Side-chain replacements in a minibinder against a Vagococcus sigma subunit

A tyrosine on one of the target's helices stood out at this site, its ring surrounded by nonpolar side chains from both helices of a 69-residue minibinder. The target was RNA polymerase subunit sigma from Vagococcus, possibly a single domain of it. All structures and binding outcomes here were computed, and none was measured.

Target sequence: MKKGDRLDDLLLELGQRAYTLLLSRGAKHHEAEDVIQESYYKLMTFLPELKTEQIKPWFYRVVLNQYIDEKRKQTKSVYVSSNFFDQIKEDESSHGGYRQVDHLDQIESEFEKIKPEYQEILTLKYYYDLSYDDIADILSIKPNSVKQKLARARQSILKERKDSNGS

Starting binder: SEEELERIREEVLEAARAVEEAYKDLRRAERRGDGEGVEEAEKAFERAVKNFYRRMRELIFFAVPEEDQ

In silico complex, binder last:
Amino acid sequence: MKKGDRLDDLLLELGQRAYTLLLSRGAKHHEAEDVIQESYYKLMTFLPELKTEQIKPWFYRVVLNQYIDEKRKQTKSVYVSSNFFDQIKEDESSHGGYRQVDHLDQIESEFEKIKPEYQEILTLKYYYDLSYDDIADILSIKPNSVKQKLARARQSILKERKDSNGS
Amino acid sequence: SEEELERIREEVLEAARAVEEAYKDLRRAERRGDGEGVEEAEKAFERAVKNFYRRMRELIFFAVPEEDQ
């Protein structure tokens, strides 16, 4: 009856890797466990709406943001850069949204053509702004392997970006 | 362009905030036991997550540097 709970295995792996990441960034054992447990509850609540390839980037973002929030309550800095979000000024949205939908649909389609492992490492590097060492820890590979995989991932997405503009 | 990338970053931030707000609304509805409120909050959360993911992919798509030769 029970069949490969591949999702359960994925969630356990993600939690273990995020735990190691938080410890490497100075979290105490208890802090890392609390952040991971809260992030796991959030993921389980939202899981029906996430595709498999969305789970990893979403989870790491939740984990890191939760840890940043906990450290801000303690008035301590965290290693994860928050200046990306601090630089963005909020706009009142009011435009007709139809052109944004078409543009995003195209980008989403082209991004999905990229191998899933490339999607993952691009997300870790360019959305989460993680260092090569952090990415290596998360992916359980050497930092030099991160550089090589990231270079290939960049070439893959640049090819899609160029083809999109050429059309 | 730098201006386009900054606009995309702003939209990612707005989308992330929308996800957090929708999540809080969903948890609040669940604690109340309001079946119609939970269904509505779930749909709003779904839309926020889809929009956030699409904005995040757009950011990644344009943030990759072009010269690496």
């Amino acid at each position: 009856m029970k069949k490969g709970d591949r999702l359960d295995d994925l969630l356990l792996e993600l939690g273990q890797r995020a735990y190691t990441l938080l410890l490497s960034r100075g979290a105490k054992h208890h802090e890392a466990e609390d952040v991971i447990q809260e992030s796991y509850y959030k993921l389980m609540t939202f899981l029906p709406e996430l595709k498999t390839e969305q789970i990893k980037p979403w989870f790491y973002r939740v984990v890191l943001n939760q840890y940043i929030d906990e450290k801000r309550k303690q008035t301590k800095s965290v290693y994860v850069s928050s200046n990306f979000f601090d630089q963005i000024k909020e706009d009142e949205s009011s435009h007709g949204g139809y052109r944004q939908v078409d543009h995003l649909d195209q980008i989403e389609s082209e991004f999905e053509k990229i191998k899933p492992e490339y999607q993952e490492i691009l997300t870790l590097k360019y959305y989460y702004d993680l260092s090569y060492d952090d990415i290596a820890d998360i992916l359980s590979i050497k930092p030099n392997s991160v550089k090589q995989k990231l270079a290939r991932a960049r070439q893959s997405i640049l090819k899609e970006r160029k083809d999109s503009n050429g059309s | 362009s730098e201006e386009e990338l900054e606009r995309i970053r702003e939209e990612v931030l707005e989308a992330a905030r929308a996800v957090e707000e929708a999540y809080k609304d969903l948890r609040r509805a669940e604690r109340r036991g309001d079946g119609e409120g939970v269904e509505e909050a779930e749909k709003a959360f779904e839309r926020a997550v889809k929009n956030f993911y699409r904005r995040m992919r757009e950011l990644i798509f344009f943030a990759v540097p072009e010269e690496d030769q």

That tyrosine, Tyr127, met binder Val12, Phe52, Met56 and Ile60. The starting design served as the first running best.

The first step, I60A, was predicted to impair binding. Binder Ile60 had rested against target Phe111, Leu122, Thr123 and Tyr127, and the alanine variant could not be placed reliably. A methyl group was probably too small for this largely nonpolar patch.

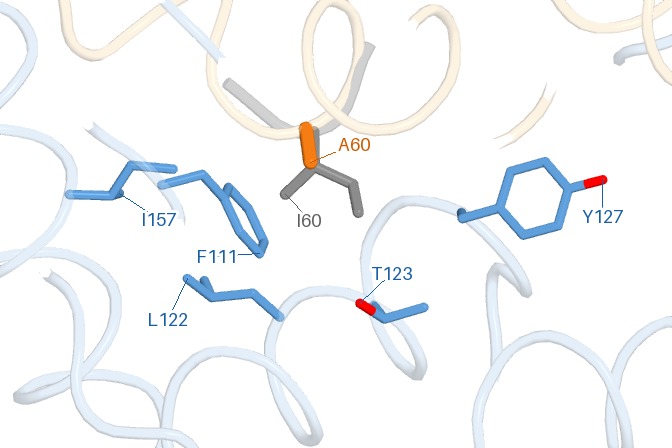
I60A laid onto the earlier pose beside target Phe111, Leu122, Thr123 and Tyr127, with the old side chain gray, the new one orange and target residues blue. Here and below, any dashes link polar atoms that lie close in one sampled model; some don't hold up in repeat predictions, and the text doesn't count them.

With R9L, predicted affinity decreased. Arg9, on the binder's first helix, had no persistent partner on the target, and the variant gave no dependable pose, so the contacts left the loss unexplained.

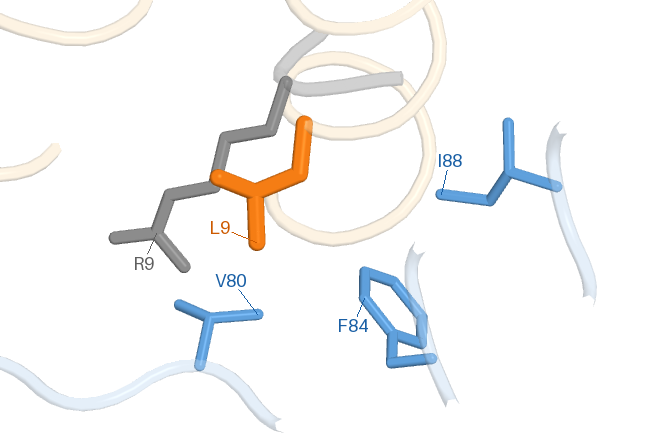
R9L with target Val80, Phe84 and Ile88.

R57M was computed to be unfavorable. Arg57, on the binder's second helix, had lain against target Phe111, formed a salt bridge with Glu112 and hydrogen-bonded to Gln119. Methionine could not reproduce those polar links, but without a trustworthy pose the cause remained uncertain.

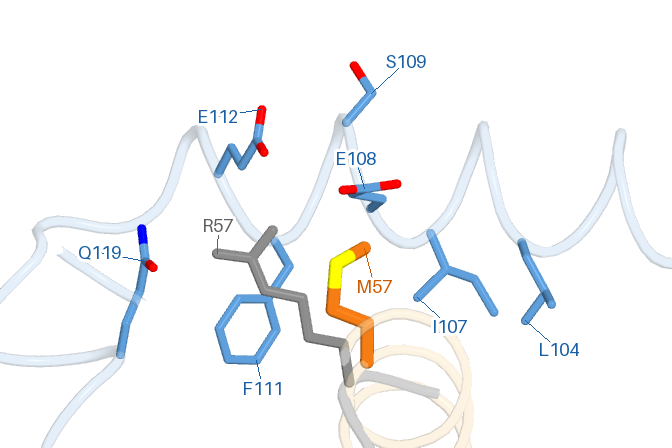
R57M laid onto the earlier pose, with target Phe111, Glu112 and Gln119.

R55T gave a poorer predicted binder. Binder Arg55 had only grazed target Gln100 and Leu104, too little to explain the result, and the threonine variant's placement was uncertain.

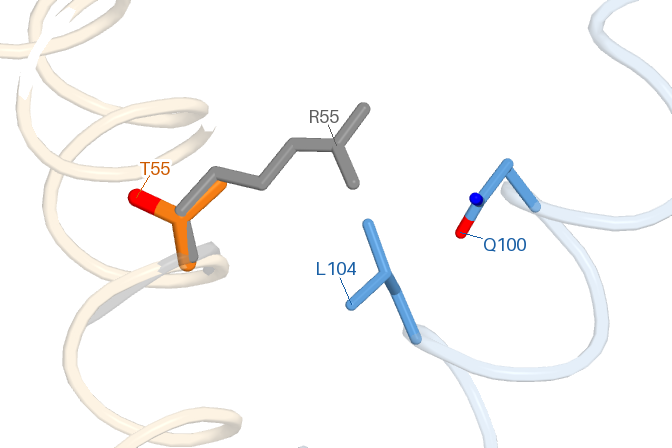
R55T laid onto the earlier pose, with target Gln100 and Leu104.

R57H left predicted binding about the same. Histidine gave up the links to target Glu112 and Gln119 but stayed against Phe111 and hydrogen-bonded to Glu108, which may have compensated. The starting design remained the running best.

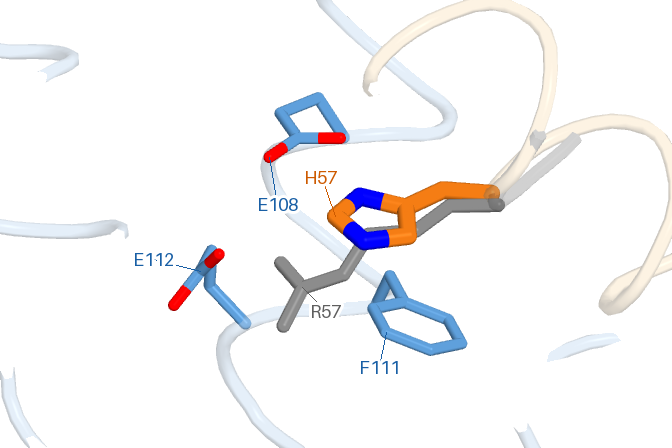
R57H in the new pose, with target Glu108, Phe111 and Glu112.

Y53R was predicted to improve binding and became the running best. Tyr53, on the binder's second helix, had made no lasting contact, whereas arginine formed a salt bridge with target Glu108, and the binder shifted position. A positive charge plausibly suited this acidic stretch of the target.

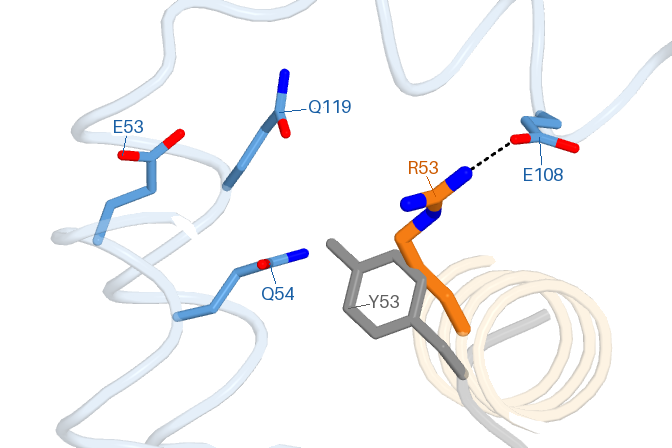
Y53R with target residues including Glu108 and Gln119.

Predicted affinity increased with E20Y+F45W, and both replacements were carried forward. Neither original residue had engaged the target consistently. Tyr20, on the binder's first helix, now leaned on target Leu12 and Gln16. Trp45, on the second, met target Tyr19, Leu23 and His29 and hydrogen-bonded to Tyr19, something a phenylalanine ring lacks the NH to do. The pose moved again, bringing binder Arg53 against target Phe85. The new rings appeared to extend the interface, though neither was tested alone.

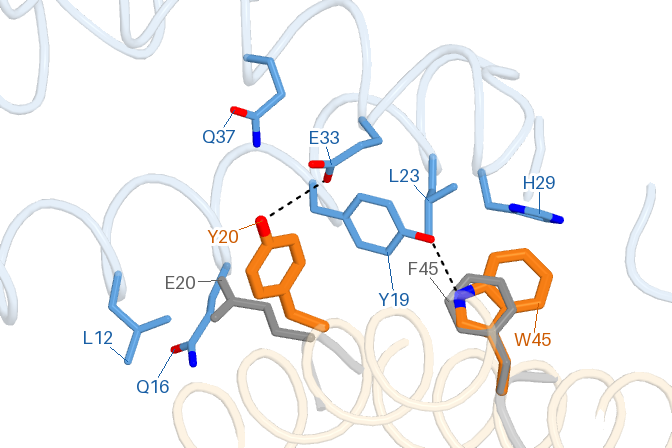
E20Y+F45W in the new pose, with target Leu12, Gln16, Tyr19, Leu23 and His29.

Predicted binding was weaker with R54H. Binder Arg54 had formed salt bridges with target Asp102 and Asp105 while touching Leu104 and Glu108. Histidine, shorter and mostly neutral, made only a hydrogen bond to Glu108, so lost charge pairing was a likely cause. Elsewhere, binder Glu30 gained a hydrogen bond to target His29, and binder Ile60 lost contact with target Tyr126.

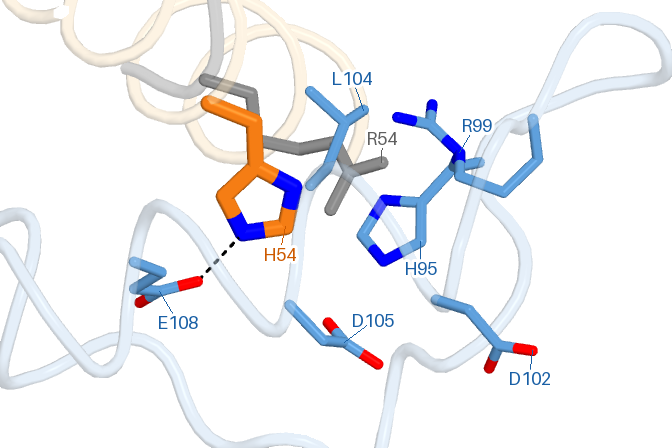
R54H with target Asp102, Leu104, Asp105 and Glu108.

The next step, V12A+R57I, was computed to be roughly neutral and was not kept. Binder Ala12 scarcely reached target Tyr127, where valine had fitted closely. Binder Ile57 lost arginine's polar links to target Glu108, Glu112 and Gln119 but packed against Ile107, Glu108 and Phe111. Binder Phe61 gained contact with target Glu160, while binder Glu58 let go of target His103 and Ile107. New packing may have offset the losses, but the two replacements could not be separated.

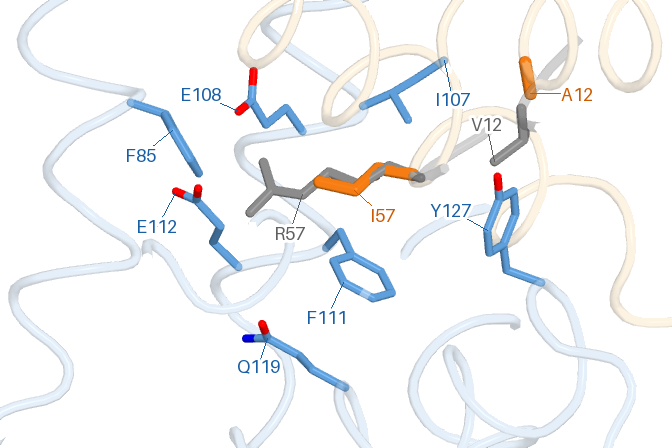
V12A+R57I with target Ile107, Glu108, Phe111 and Tyr127.

R27L+E30L made a far poorer predicted binder. On the binder's first helix, Arg27 had lacked a regular partner, and Leu27 only brushed target Glu33. Binder Glu30 had hydrogen-bonded to target His30, and Leu30 found nothing in its place. Leucines probably suited this polar surface badly, although such small contact changes hardly explained so large a drop.

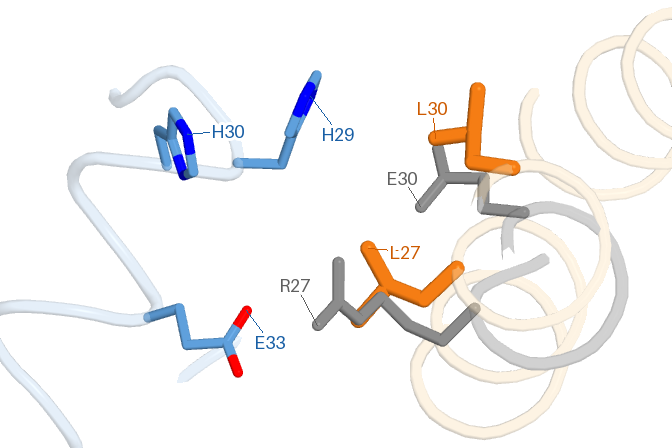
R27L+E30L with target His29, His30 and Glu33.

E42Y made little difference to predicted affinity and was set aside. Either side chain at this second-helix position merely skimmed target His29. Binder Arg53 gained a hydrogen bond to the backbone of target Ile88, without evident benefit.

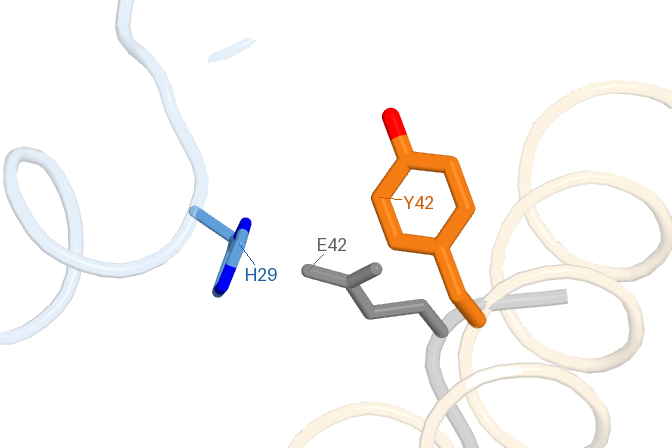
E42Y with target His29.

With A63V, predicted binding held level, and the running best stood. Both residues, at the end of the binder's second helix, touched target Tyr126, and the extra bulk reached no new partner.

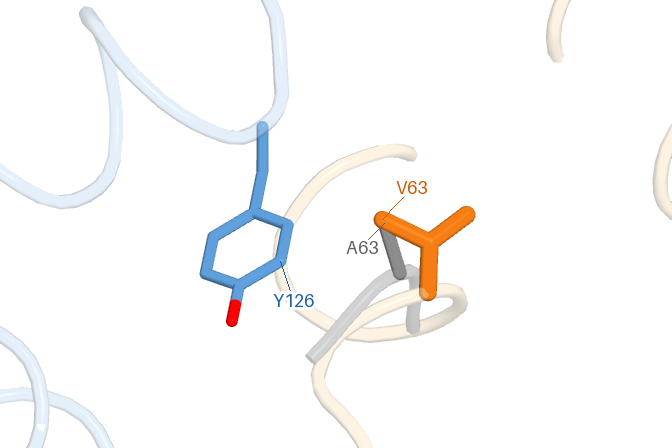
A63V with target Tyr126.

R54K gave a comparable predicted binder, and arginine was retained. Lysine lost target Asp102 and Leu104 but preserved the salt bridge with Asp105 and the contact with Glu108. Set beside the histidine result, this suggested that a long, positively charged side chain mattered more than arginine itself.

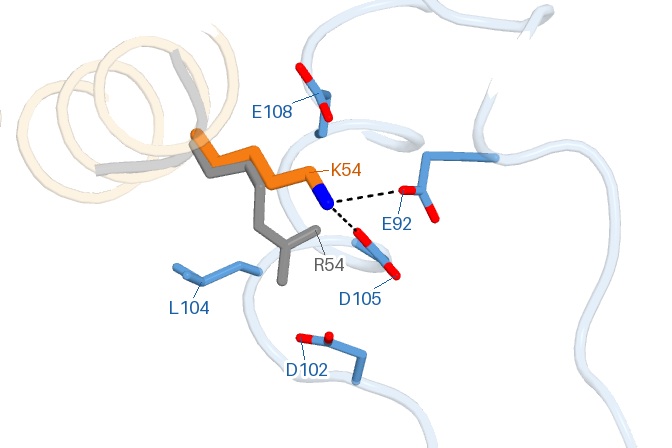
R54K with target Asp102, Leu104, Asp105 and Glu108.

Predicted affinity decreased sharply with R57G. Glycine lost the contacts with target Glu108, Phe111, Glu112 and Gln119 and hardly reached Ile107. Binder Glu58 also lost its hydrogen bond to target His103, and binder Ile60 its contact with target Tyr126. The tolerated histidine and isoleucine had both covered Phe111, suggesting that this packing mattered, and glycine may also have loosened the helix. The methionine result cautioned that bulk alone was no guarantee.

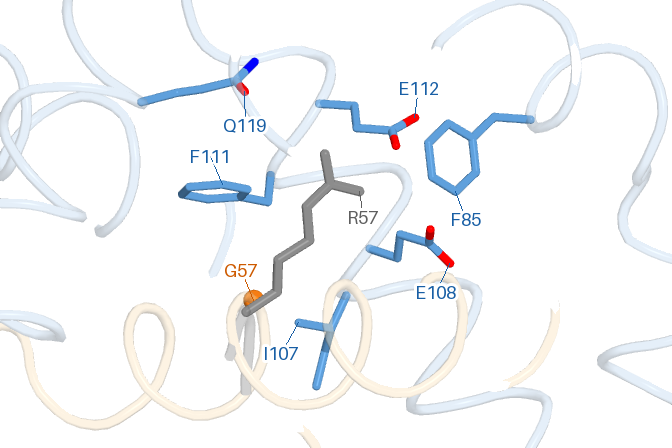
R57G with target Ile107, Glu108, Phe111, Glu112 and Gln119.

E66K left predicted affinity essentially unchanged and was not adopted. Glu66, in the binder's tail loop, had only marginal contact with target Arg161 in the running best. Lysine put a like charge near that arginine, perhaps tolerated because the tail could move.

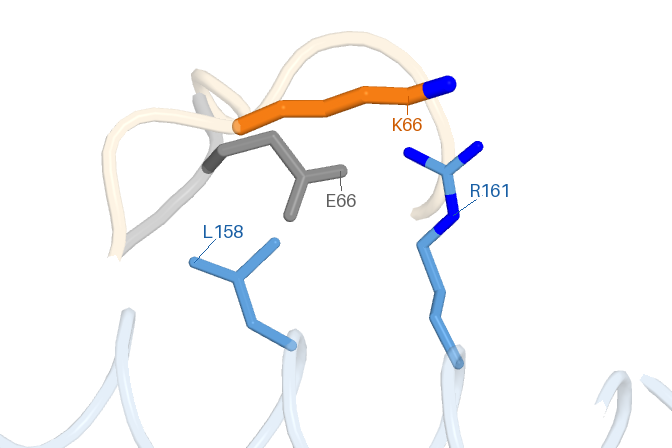
E66K with target Leu158 and Arg161.

Y23S was computed to be favorable and became the running best. Tyr23, on the binder's first helix, had pressed against target Tyr19, His29 and Glu33. Serine stayed in contact with Tyr19 and Glu33 and hydrogen-bonded to both. Binder Tyr20 gained a hydrogen bond to target Gln37, binder Lys24 a backbone hydrogen bond to target Glu33, and binder Arg27 a contact with target His30. The small polar side chain probably let the helix settle closer.

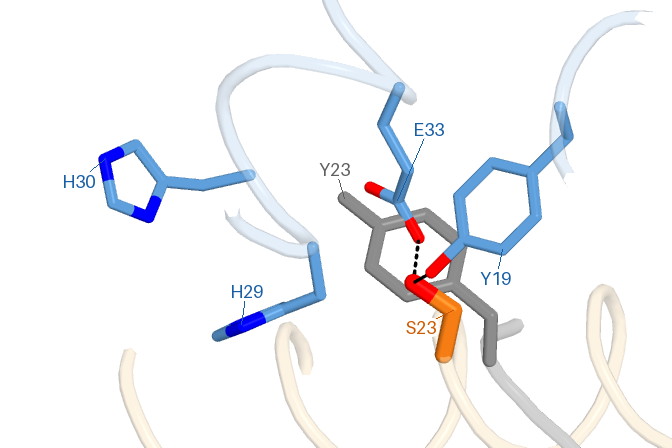
Y23S with target Tyr19, His29, His30 and Glu33.

M56Y was predicted to impair binding. Tyrosine touched the same target residues as methionine: Phe85, Thr123 and Tyr127. Binder Lys50 gained contact with target Glu90, and binder Asp68 a salt bridge with target Arg154. However, binder Tyr20 lost its bond to target Gln37, and binder Ser23 its packing against target Glu33. The rigid, larger ring may have nudged the first helix out of place.

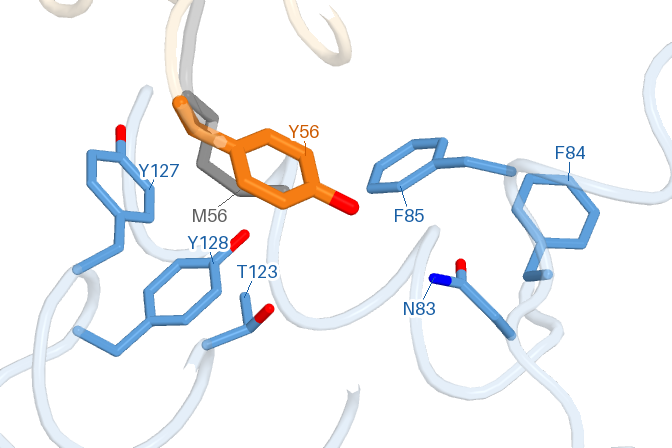
M56Y with target Phe85, Thr123 and Tyr127.

After K50S, predicted binding was much as before, and lysine stayed. Binder Lys50 had formed a salt bridge with Glu92 in a target loop, whereas serine touched target Glu90, so that charge pair seemed dispensable.

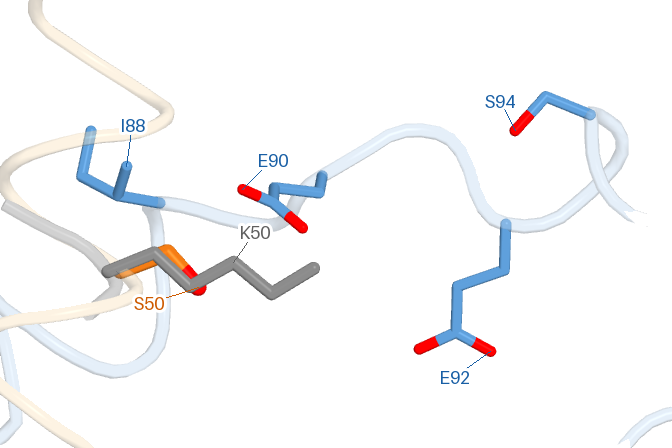
K50S with target Glu90 and Glu92.

The best design overall carried E20Y+Y23S+F45W+Y53R. It was a far better predicted binder than the start, with a confidently modelled interface.

Final binder: SEEELERIREEVLEAARAVYEASKDLRRAERRGDGEGVEEAEKAWERAVKNFRRRMRELIFFAVPEEDQ

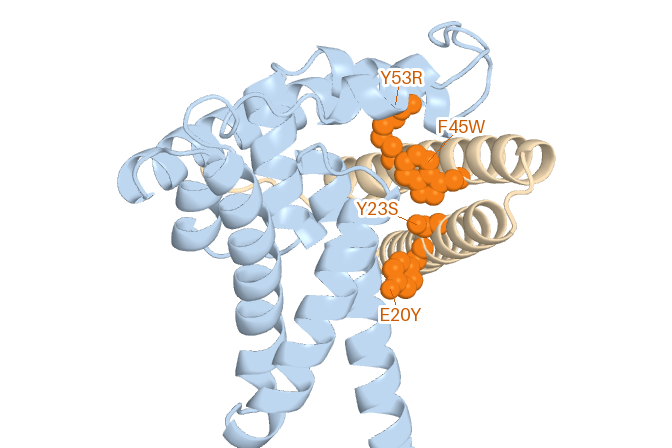
The final complex, with the target pale blue, the binder pale orange and the side chains of E20Y+Y23S+F45W+Y53R as orange spheres.

The predictions favored a nonpolar core, with binder Phe52, Met56 and Ile60 around target Tyr127, and binder Phe61 and Val64 reaching target Ile157 and Arg161. Beside it they favored long, positive side chains at binder positions 53 and 54, facing target Glu108 and Asp105, and a residue at 57 that covered target Phe111, as arginine, histidine and isoleucine did. Around target Tyr19 they preferred binder Tyr20 and Trp45, tested only as a pair, with a small hydrogen-bonding residue at 23.

They disfavored alanine at binder position 60, glycine or methionine at 57, histidine at 54, tyrosine at 56 and paired leucines at 27 and 30. They also favored keeping binder Arg9 and Arg55, for reasons the contacts did not reveal.